Interviewer: What surface does this minibinder cover on its target, the YopX protein domain-containing protein?

Designer: A patch of strands and loops, mixing aromatic and aliphatic side chains with acidic ones. The structures are models, so every effect on binding is a prediction.

Interviewer: The target's sequence is: MVKPNIKEHDVVEFLDDFDSIIPTHFFFAFDDKNNFKKGDRGCVINVDGEYLVHAAESLFVAELEDVEDIVKVVGSISDNNPLNLYEGEKYFLSSYKGKTIERELILDNIDKTSYLFVDEDDEYDSYLISFCYVEEGDIKEL

The binder starts as: PTRKEILIAVAQRQITFVERKGDPKYDEIDASLQSVLARAQAADENDEEVLDRAENLLIRNASKILGLAN

In silico complex, binder last:
């Protein structure tokens, strides 16, 4: 089988379920019940020379080598801030993946694949918003 | 494994990663992880509120690690 040419910043979609059988010590393997499902999206990232697929909405990370045969490239993301948001600023998170949220939150961090929003008064109350799914109208300026 | 045991293991893996780097850019994350680990270890495994908070902090810390890693 010809290996697909999968690169950092690619957005991939799972063609089959993938159960994380062995939590990787490297990262955030979290073998609870949040496995990749057929149709799920992830972003290809590089962390210290290791290529990984980071799940859009969880702590799950798969090694690209383990999943490259069951994913397809459906797009790519910029390593830039796709909605041009600013860390430390407050925004209105209206929705995400079709679910209503309607909360005023602070953009705490922009990582390689996601926006991390947190409540101003409770850092334990957070939302991880993946570039793989976020839509232009999901996040509004106040 | 129980939810509590899983959260403890995740916190320990994040700590191992950031401490092995030895890079000062991870110092605040390391401090947060030590606090999360202590809270998870002390929690009753049926205390869903404490475990929910620990999970959210681990997600927050994972995002920050991924934002800083090369």
């Amino acid at each position: 089988m010809v290996k697909p040419n999968i690169k950092e910043h690619d957005v991939v979609e799972f063609l089959d379920d993938f159960d994380s059988i062995i939590p990787t010590h490297f990262f955030f393997a979290f073998d609870d019940k949040n496995n990749f499902k057929k149709g799920d999206r992830g972003c290809v990232i590089n962390v210290d020379g290791e290529y990984l697929v980071h799940a859009a909405e969880s702590l799950f990370v798969a090694e690209l080598e383990d999943v490259e045969d069951i994913v397809k490239v459906v797009g790519s993301i910029s390593d830039n801030n796709p909605l041009n948001l600013y860390e430390g600023e407050k925004y209105f998170l209206s929705s995400y993946k079709g679910k209503t949220i309607e909360r005023e939150l602070i953009l705490d961090n922009i990582d390689k694949t996601s926006y991390l929003f947190v409540d101003e008064d409770d850092e334990y109350d957070s939302y991880l918003i993946s570039f793989c799914y976020v839509e232009e109208g999901d996040i509004k300026e106040l | 494994p129980t939810r509590k045991e899983i959260l403890i293991a995740v916190a320990q893996r994040q700590i191992t990663f950031v401490e092995r780097k030895g890079d000062p850019k991870y110092d605040e994350i390391d401090a947060s992880l030590q606090s999360v680990l202590a809270r998870a270890q002390a929690a009753d495994e049926n205390d869903e509120e404490v475990l929910d908070r620990a999970e959210n902090l681990l997600i927050r810390n994972a995002s920050k690690i991924l934002g800083l890693a090369n």

The first mutant changes Gly67 to Ser in the binder's third helix, where glycine grazes the target's Asp111. Pick the word for its predicted binding: stronger or weaker?

Designer: Neither; about equal. Serine hydrogen-bonds to the target's Asn109 and rests against Asp111, to no evident benefit. The starting design remains the current lead.

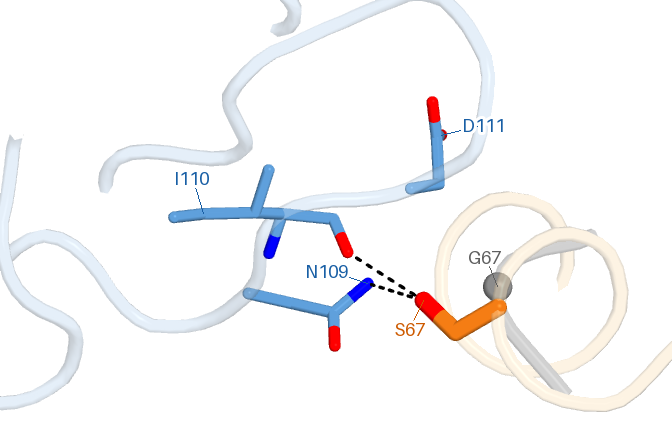
Gly67 to Ser near the target's Asn109 and Asp111, with old side chains gray, new ones orange and target residues blue. Throughout, dashed lines are the polar contacts of just the one model drawn; the text follows the consensus of the predictions, so the two can differ.

Interviewer: Gln34 to Lys and Val36 to Thr alter second-helix residues with no steady target contact. Weaker or stronger, as modelled?

Designer: Neither. The replacements make no lasting contact either, which probably explains it. Both are dropped.

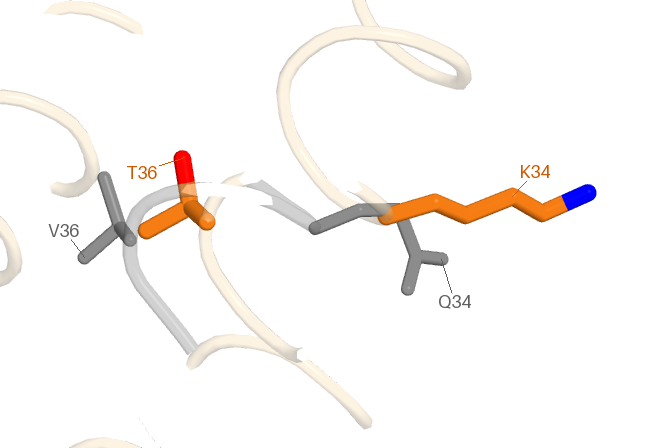
Gln34 to Lys and Val36 to Thr, with no target residue close enough to draw.

Interviewer: Next come Arg13 to Leu and Arg60 to Lys. Arg13, in the first helix, brushes the target's Pro23 and Thr24. Arg60, in the third, forms salt bridges with its Asp108 and Glu123 and lies against Leu116. Is predicted binding more or less avid?

Designer: Less avid, it seems, with no reliable placement, so the lead stands. Lysine keeps the charge but may not span both acids as arginine does, though either mutation could be responsible.

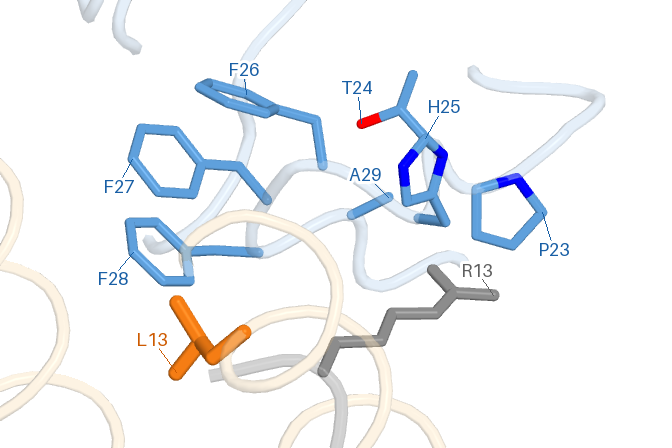
Arg13 to Leu, laid onto the earlier pose, by the target's Pro23 through Ala29.

Interviewer: Take Phe17 to Met with Leu66 to Lys. Phe17, in the first helix, touches the target's Phe26; Leu66, in the third, meets its Phe27, Ile45 and His54. Is modelled binding enhanced?

Designer: No, diminished, and the pose is uncertain. Losing a ring or pushing a charge into a largely nonpolar spot could each hurt. Neither mutation stays.

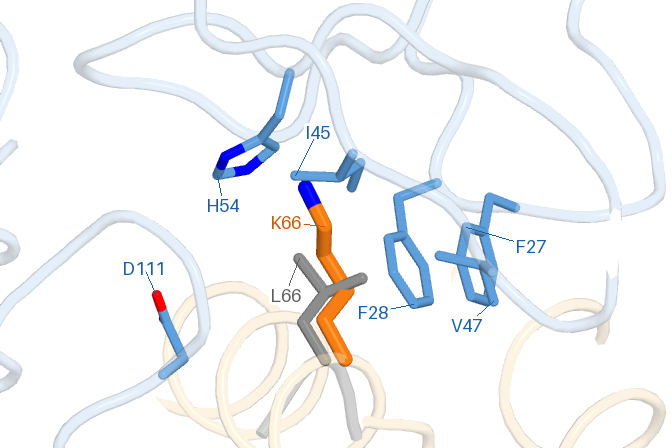
Leu66 to Lys, laid onto the earlier pose, near the target's Phe27, Ile45 and His54.

Interviewer: Gly67 to Ser returns, with Asn56 to Gly. In the third helix, Asn56 hydrogen-bonds to the backbone of the target's Tyr124, and Gly67 skims Asp111. Does predicted binding get worse or better?

Designer: Better, most likely, making this the current lead. Gly56 hardly reaches Tyr124, Ser67 leans on Asp111, and the binder's Arg13 meets the target's Phe26. Serine alone was neutral, which points to Gly56 or the combination, but the contacts don't explain why.

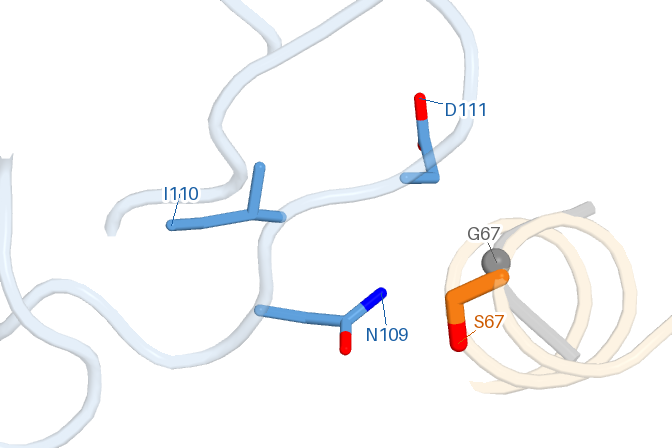
Gly67 to Ser beside the target's Asn109, Ile110 and Asp111.

Interviewer: Arg53 to Lys and Glu55 to Asn change third-helix residues lying against the target's Tyr124 and Phe30, respectively. Is this a weaker or stronger partner in the model?

Designer: Apparently neither. Each replacement touches the same ring as before, so presumably little changes. The lead is retained.

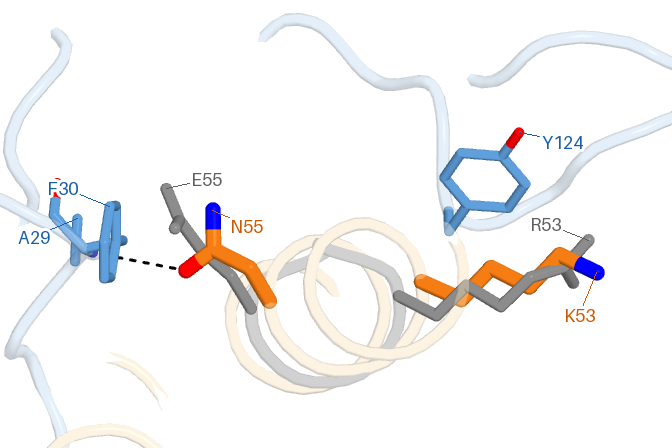
Arg53 to Lys and Glu55 to Asn, with the target's Phe30 and Tyr124.

Interviewer: Now Leu57 to Gln and Ser63 to Phe, on the same helix. Leu57 grazes the target's Glu123 and Tyr124. Ser63 hydrogen-bonds to its Asn109 and Asp111 and touches Leu116. Which word fits the prediction, stronger or weaker?

Designer: Much weaker, with no trustworthy pose, so both are discarded. Phenylalanine lacks serine's hydroxyl and probably crowds the site, although Gln57 may contribute.

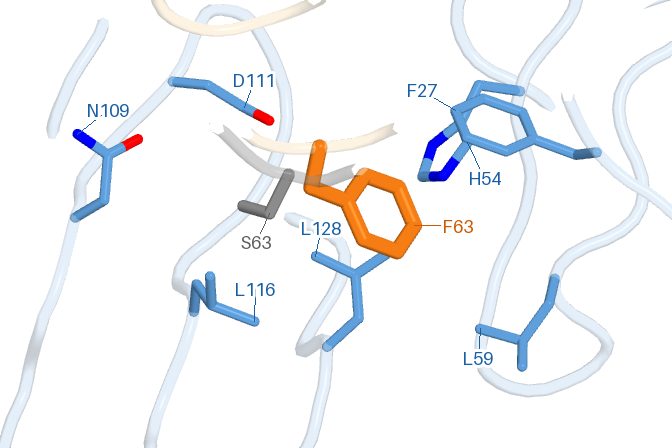
Ser63 to Phe among the target's Asn109, Asp111 and Leu116.

Interviewer: In the current lead, Phe17 rests against the target's Val47 and Asp48. Weaker or stronger in prediction: the binder with Phe17 to Tyr?

Designer: Stronger, and it becomes the lead. Tyrosine contacts the target's Phe26, Phe27 and Asp48, and hydrogen-bonds to that aspartate. It seems to suit a border between aromatic and acidic residues, even though the binder's Arg13 loses a hydrogen bond to the target's Pro23 backbone.

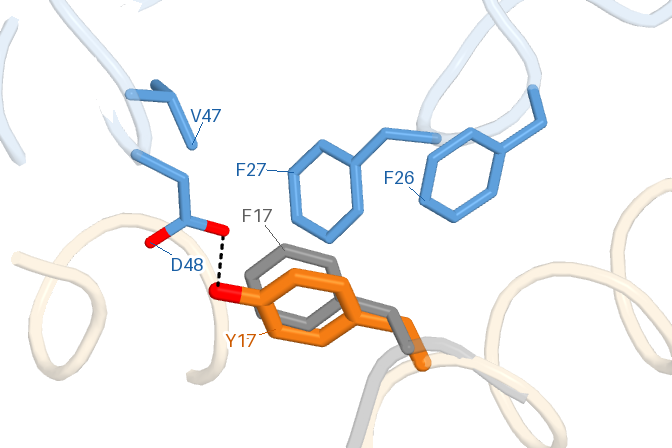
Phe17 to Tyr with the target's Phe26, Phe27, Val47 and Asp48.

Interviewer: Consider Arg60 to His with Lys64 to Tyr. Arg60 bridges the target's Asp108 and Glu123. Lys64, a helical turn along, pairs with Asp108, hydrogen-bonds to its backbone and touches Asn109. Should this mutant bind more or less avidly?

Designer: Far less avidly, it seems, and it cannot be placed confidently. Removing both positive charges likely leaves those acids unpaired. The lead stands.

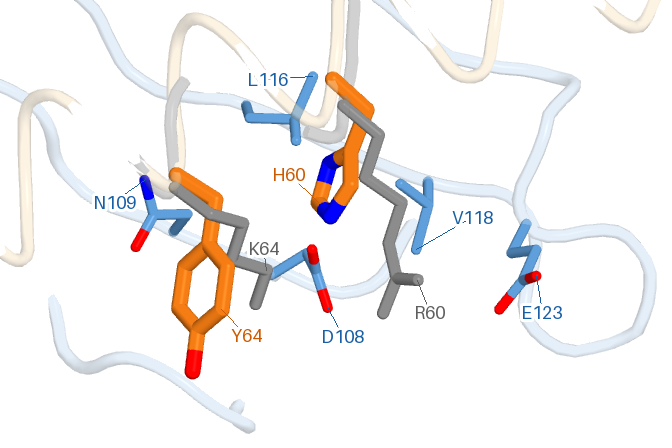
Arg60 to His and Lys64 to Tyr, laid onto the earlier pose, near the target's Asp108, Asn109 and Glu123.

Interviewer: Another mutant combines Ile6 to Leu with Arg53 to Lys. Ile6, in the first helix, touches the target's Phe30 and Asp31; Arg53 lies against and hydrogen-bonds to its Tyr124. Is computed binding enhanced?

Designer: Yes, enhanced, and both are carried forward. Leu6 keeps only Asp31, and Lys53 touches Tyr124 without the hydrogen bond. The binder's Gln14 gains one to the target's Phe27 backbone, so a small repositioning may help. Neither mutation can take sole credit.

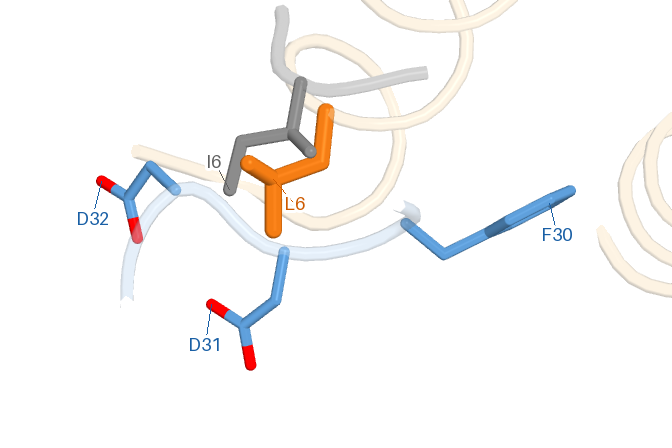
Ile6 to Leu near the target's Phe30, Asp31 and Asp32.

Interviewer: What about Tyr17 to Val with Arg60 to Ile? Tyr17 engages the target's Phe27 and Asp48, and Arg60 its Asp108, Glu123 and Leu116. Is binding expected to get worse or better?

Designer: Much worse, most likely, with no dependable pose. These short nonpolar side chains can replace neither the hydrogen bond nor the salt bridges, a plausible cause. Both are dropped.

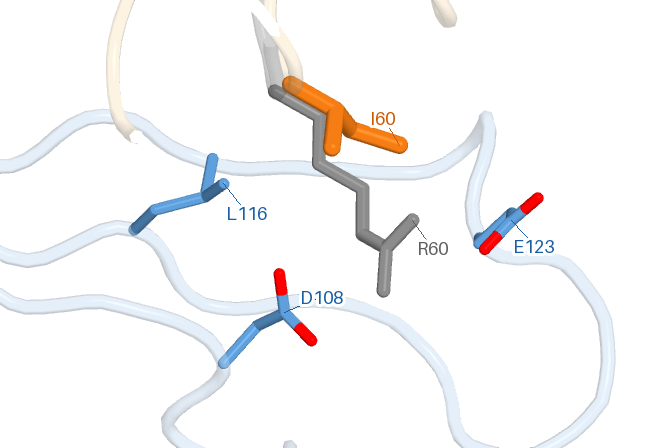
Arg60 to Ile with the target's Asp108, Leu116 and Glu123.

Interviewer: Then there are Lys64 to Ser and Leu66 to Asn. Lys64 pairs with the target's Asp108, while Leu66 now lies against its Asp111 and Lys112. A weaker or stronger predicted partner?

Designer: Far weaker, it appears, and the placement is uncertain. Lost charge, lost nonpolar bulk or both may be responsible. The lead is unchanged.

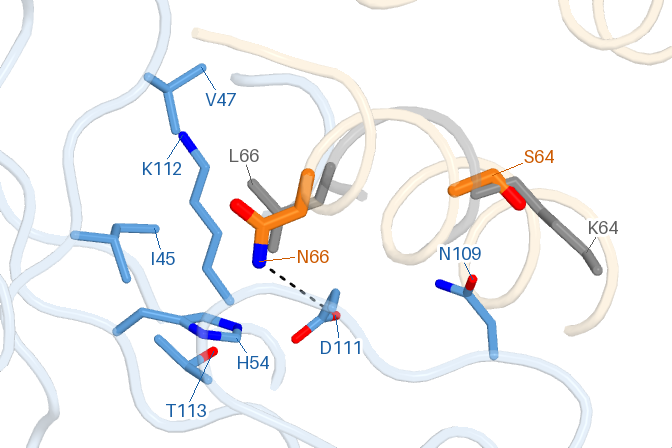
Leu66 to Asn and Lys64 to Ser near the target's Asn109, Asp111 and Lys112.

Interviewer: Leu58, in the third helix, contacts the target's Phe30. Pick the word for modelled binding with Leu58 to Phe: stronger or weaker?

Designer: Neither; about equal. The ring reaches the target's Ala29 as well, but the binder's Ile59 loses Phe30, perhaps cancelling the gain. Leucine stays.

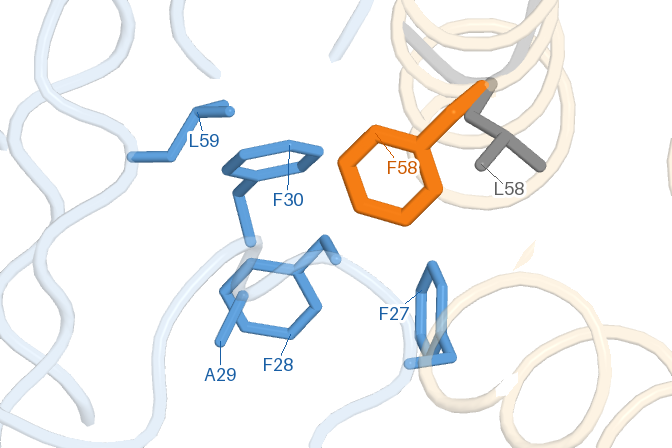
Leu58 to Phe beside the target's Ala29 and Phe30.

Interviewer: Lys64 to Trp, alone, replaces the residue that salt-bridges the target's Asp108 and touches Asn109. Weaker or stronger, as computed?

Designer: Far weaker, so lysine stays. Tryptophan still hydrogen-bonds to Asp108 and touches Asn109, but the salt bridge goes, along with contacts from the binder's Arg13, Gln14 and Leu58. Charge probably matters here, consistent with the tyrosine and serine mutants.

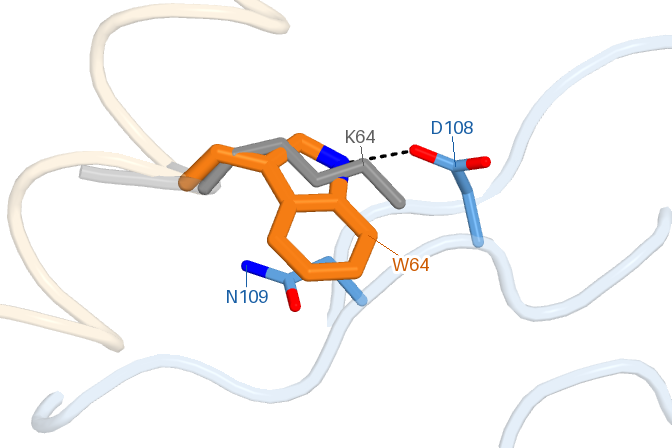
Lys64 to Trp with the target's Asp108 and Asn109.

Interviewer: Take Arg39 to Asp with Glu55 to Arg. Arg39, in the second helix, has no steady target contact in the current lead, and Glu55 rests on the target's Phe30. Is predicted binding more or less avid?

Designer: More avid, it seems, giving a new lead. Asp39 makes no lasting contact, Arg55 just brushes the target's Phe30 and Leu59, and the binder's Ile59 now settles against that leucine. These contacts don't clearly explain the gain or assign it to either mutation.

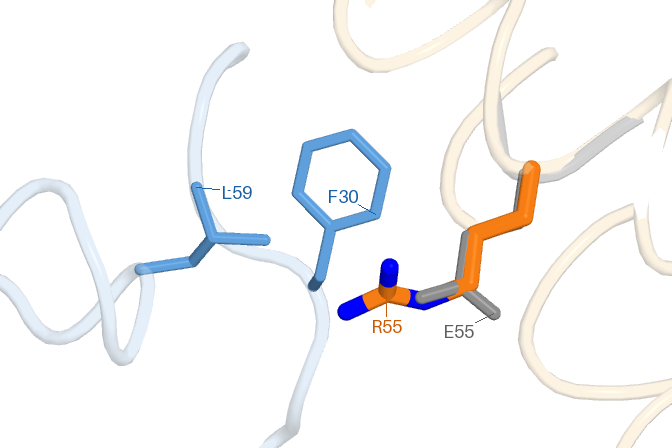
Glu55 to Arg near the target's Phe30 and Leu59.

Interviewer: Tyr17 touches the target's Phe27 and hydrogen-bonds to its Asp48. Does Tyr17 to Ser enhance modelled binding?

Designer: No, it diminishes it, and tyrosine is kept. Serine makes no steady contact, so a hydroxyl apparently needs the ring's reach and packing.

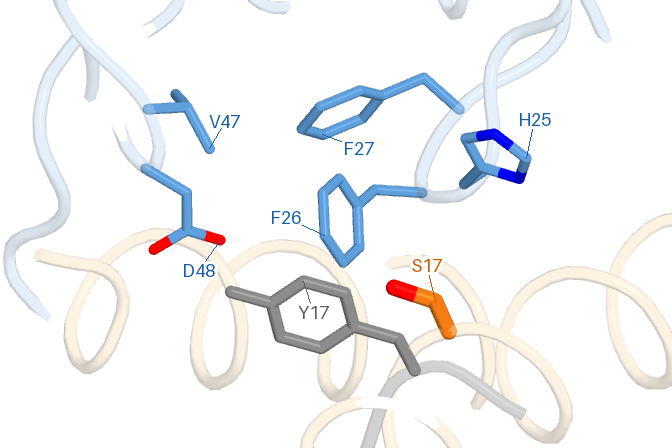
Tyr17 to Ser with the target's Phe26, Phe27 and Asp48.

Interviewer: Which design comes out best overall?

Designer: The lead carrying Leu6, Tyr17, Asp39, Lys53, Arg55, Gly56 and Ser67. It is predicted to bind far better than the start, with a confidently modelled interface. Its sequence is: PTRKELLIAVAQRQITYVERKGDPKYDEIDASLQSVLADAQAADENDEEVLDKARGLLIRNASKILSLAN

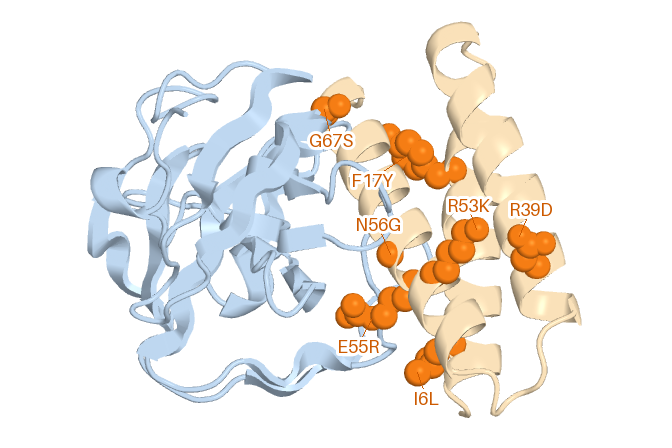
The whole final complex, target pale blue and binder pale orange, with side chains that differ from the start as orange spheres.

Interviewer: What does this target want from a binder?

Designer: The predictions favor positive charges facing its acids: the binder's Arg60 and Lys64 at the target's Asp108, with Arg60 also reaching Glu123. They favor tyrosine at binder position 17, against the target's Phe27 and Asp48. The best model also has the binder's Lys21 pairing with Asp48, its small, polar Ser63 bonding to Asn109 and Asp111, and its nonpolar Val10, Leu58, Ile59, Ala62, Ile65 and Leu66 covering the target's Phe27, Phe28 and Phe30.

They argue against losing the charge at binder position 64 or shrinking 17. Replacing Arg60, even with lysine, adding bulk at 63 and making 66 polar also look best avoided, though that evidence comes only from paired mutations.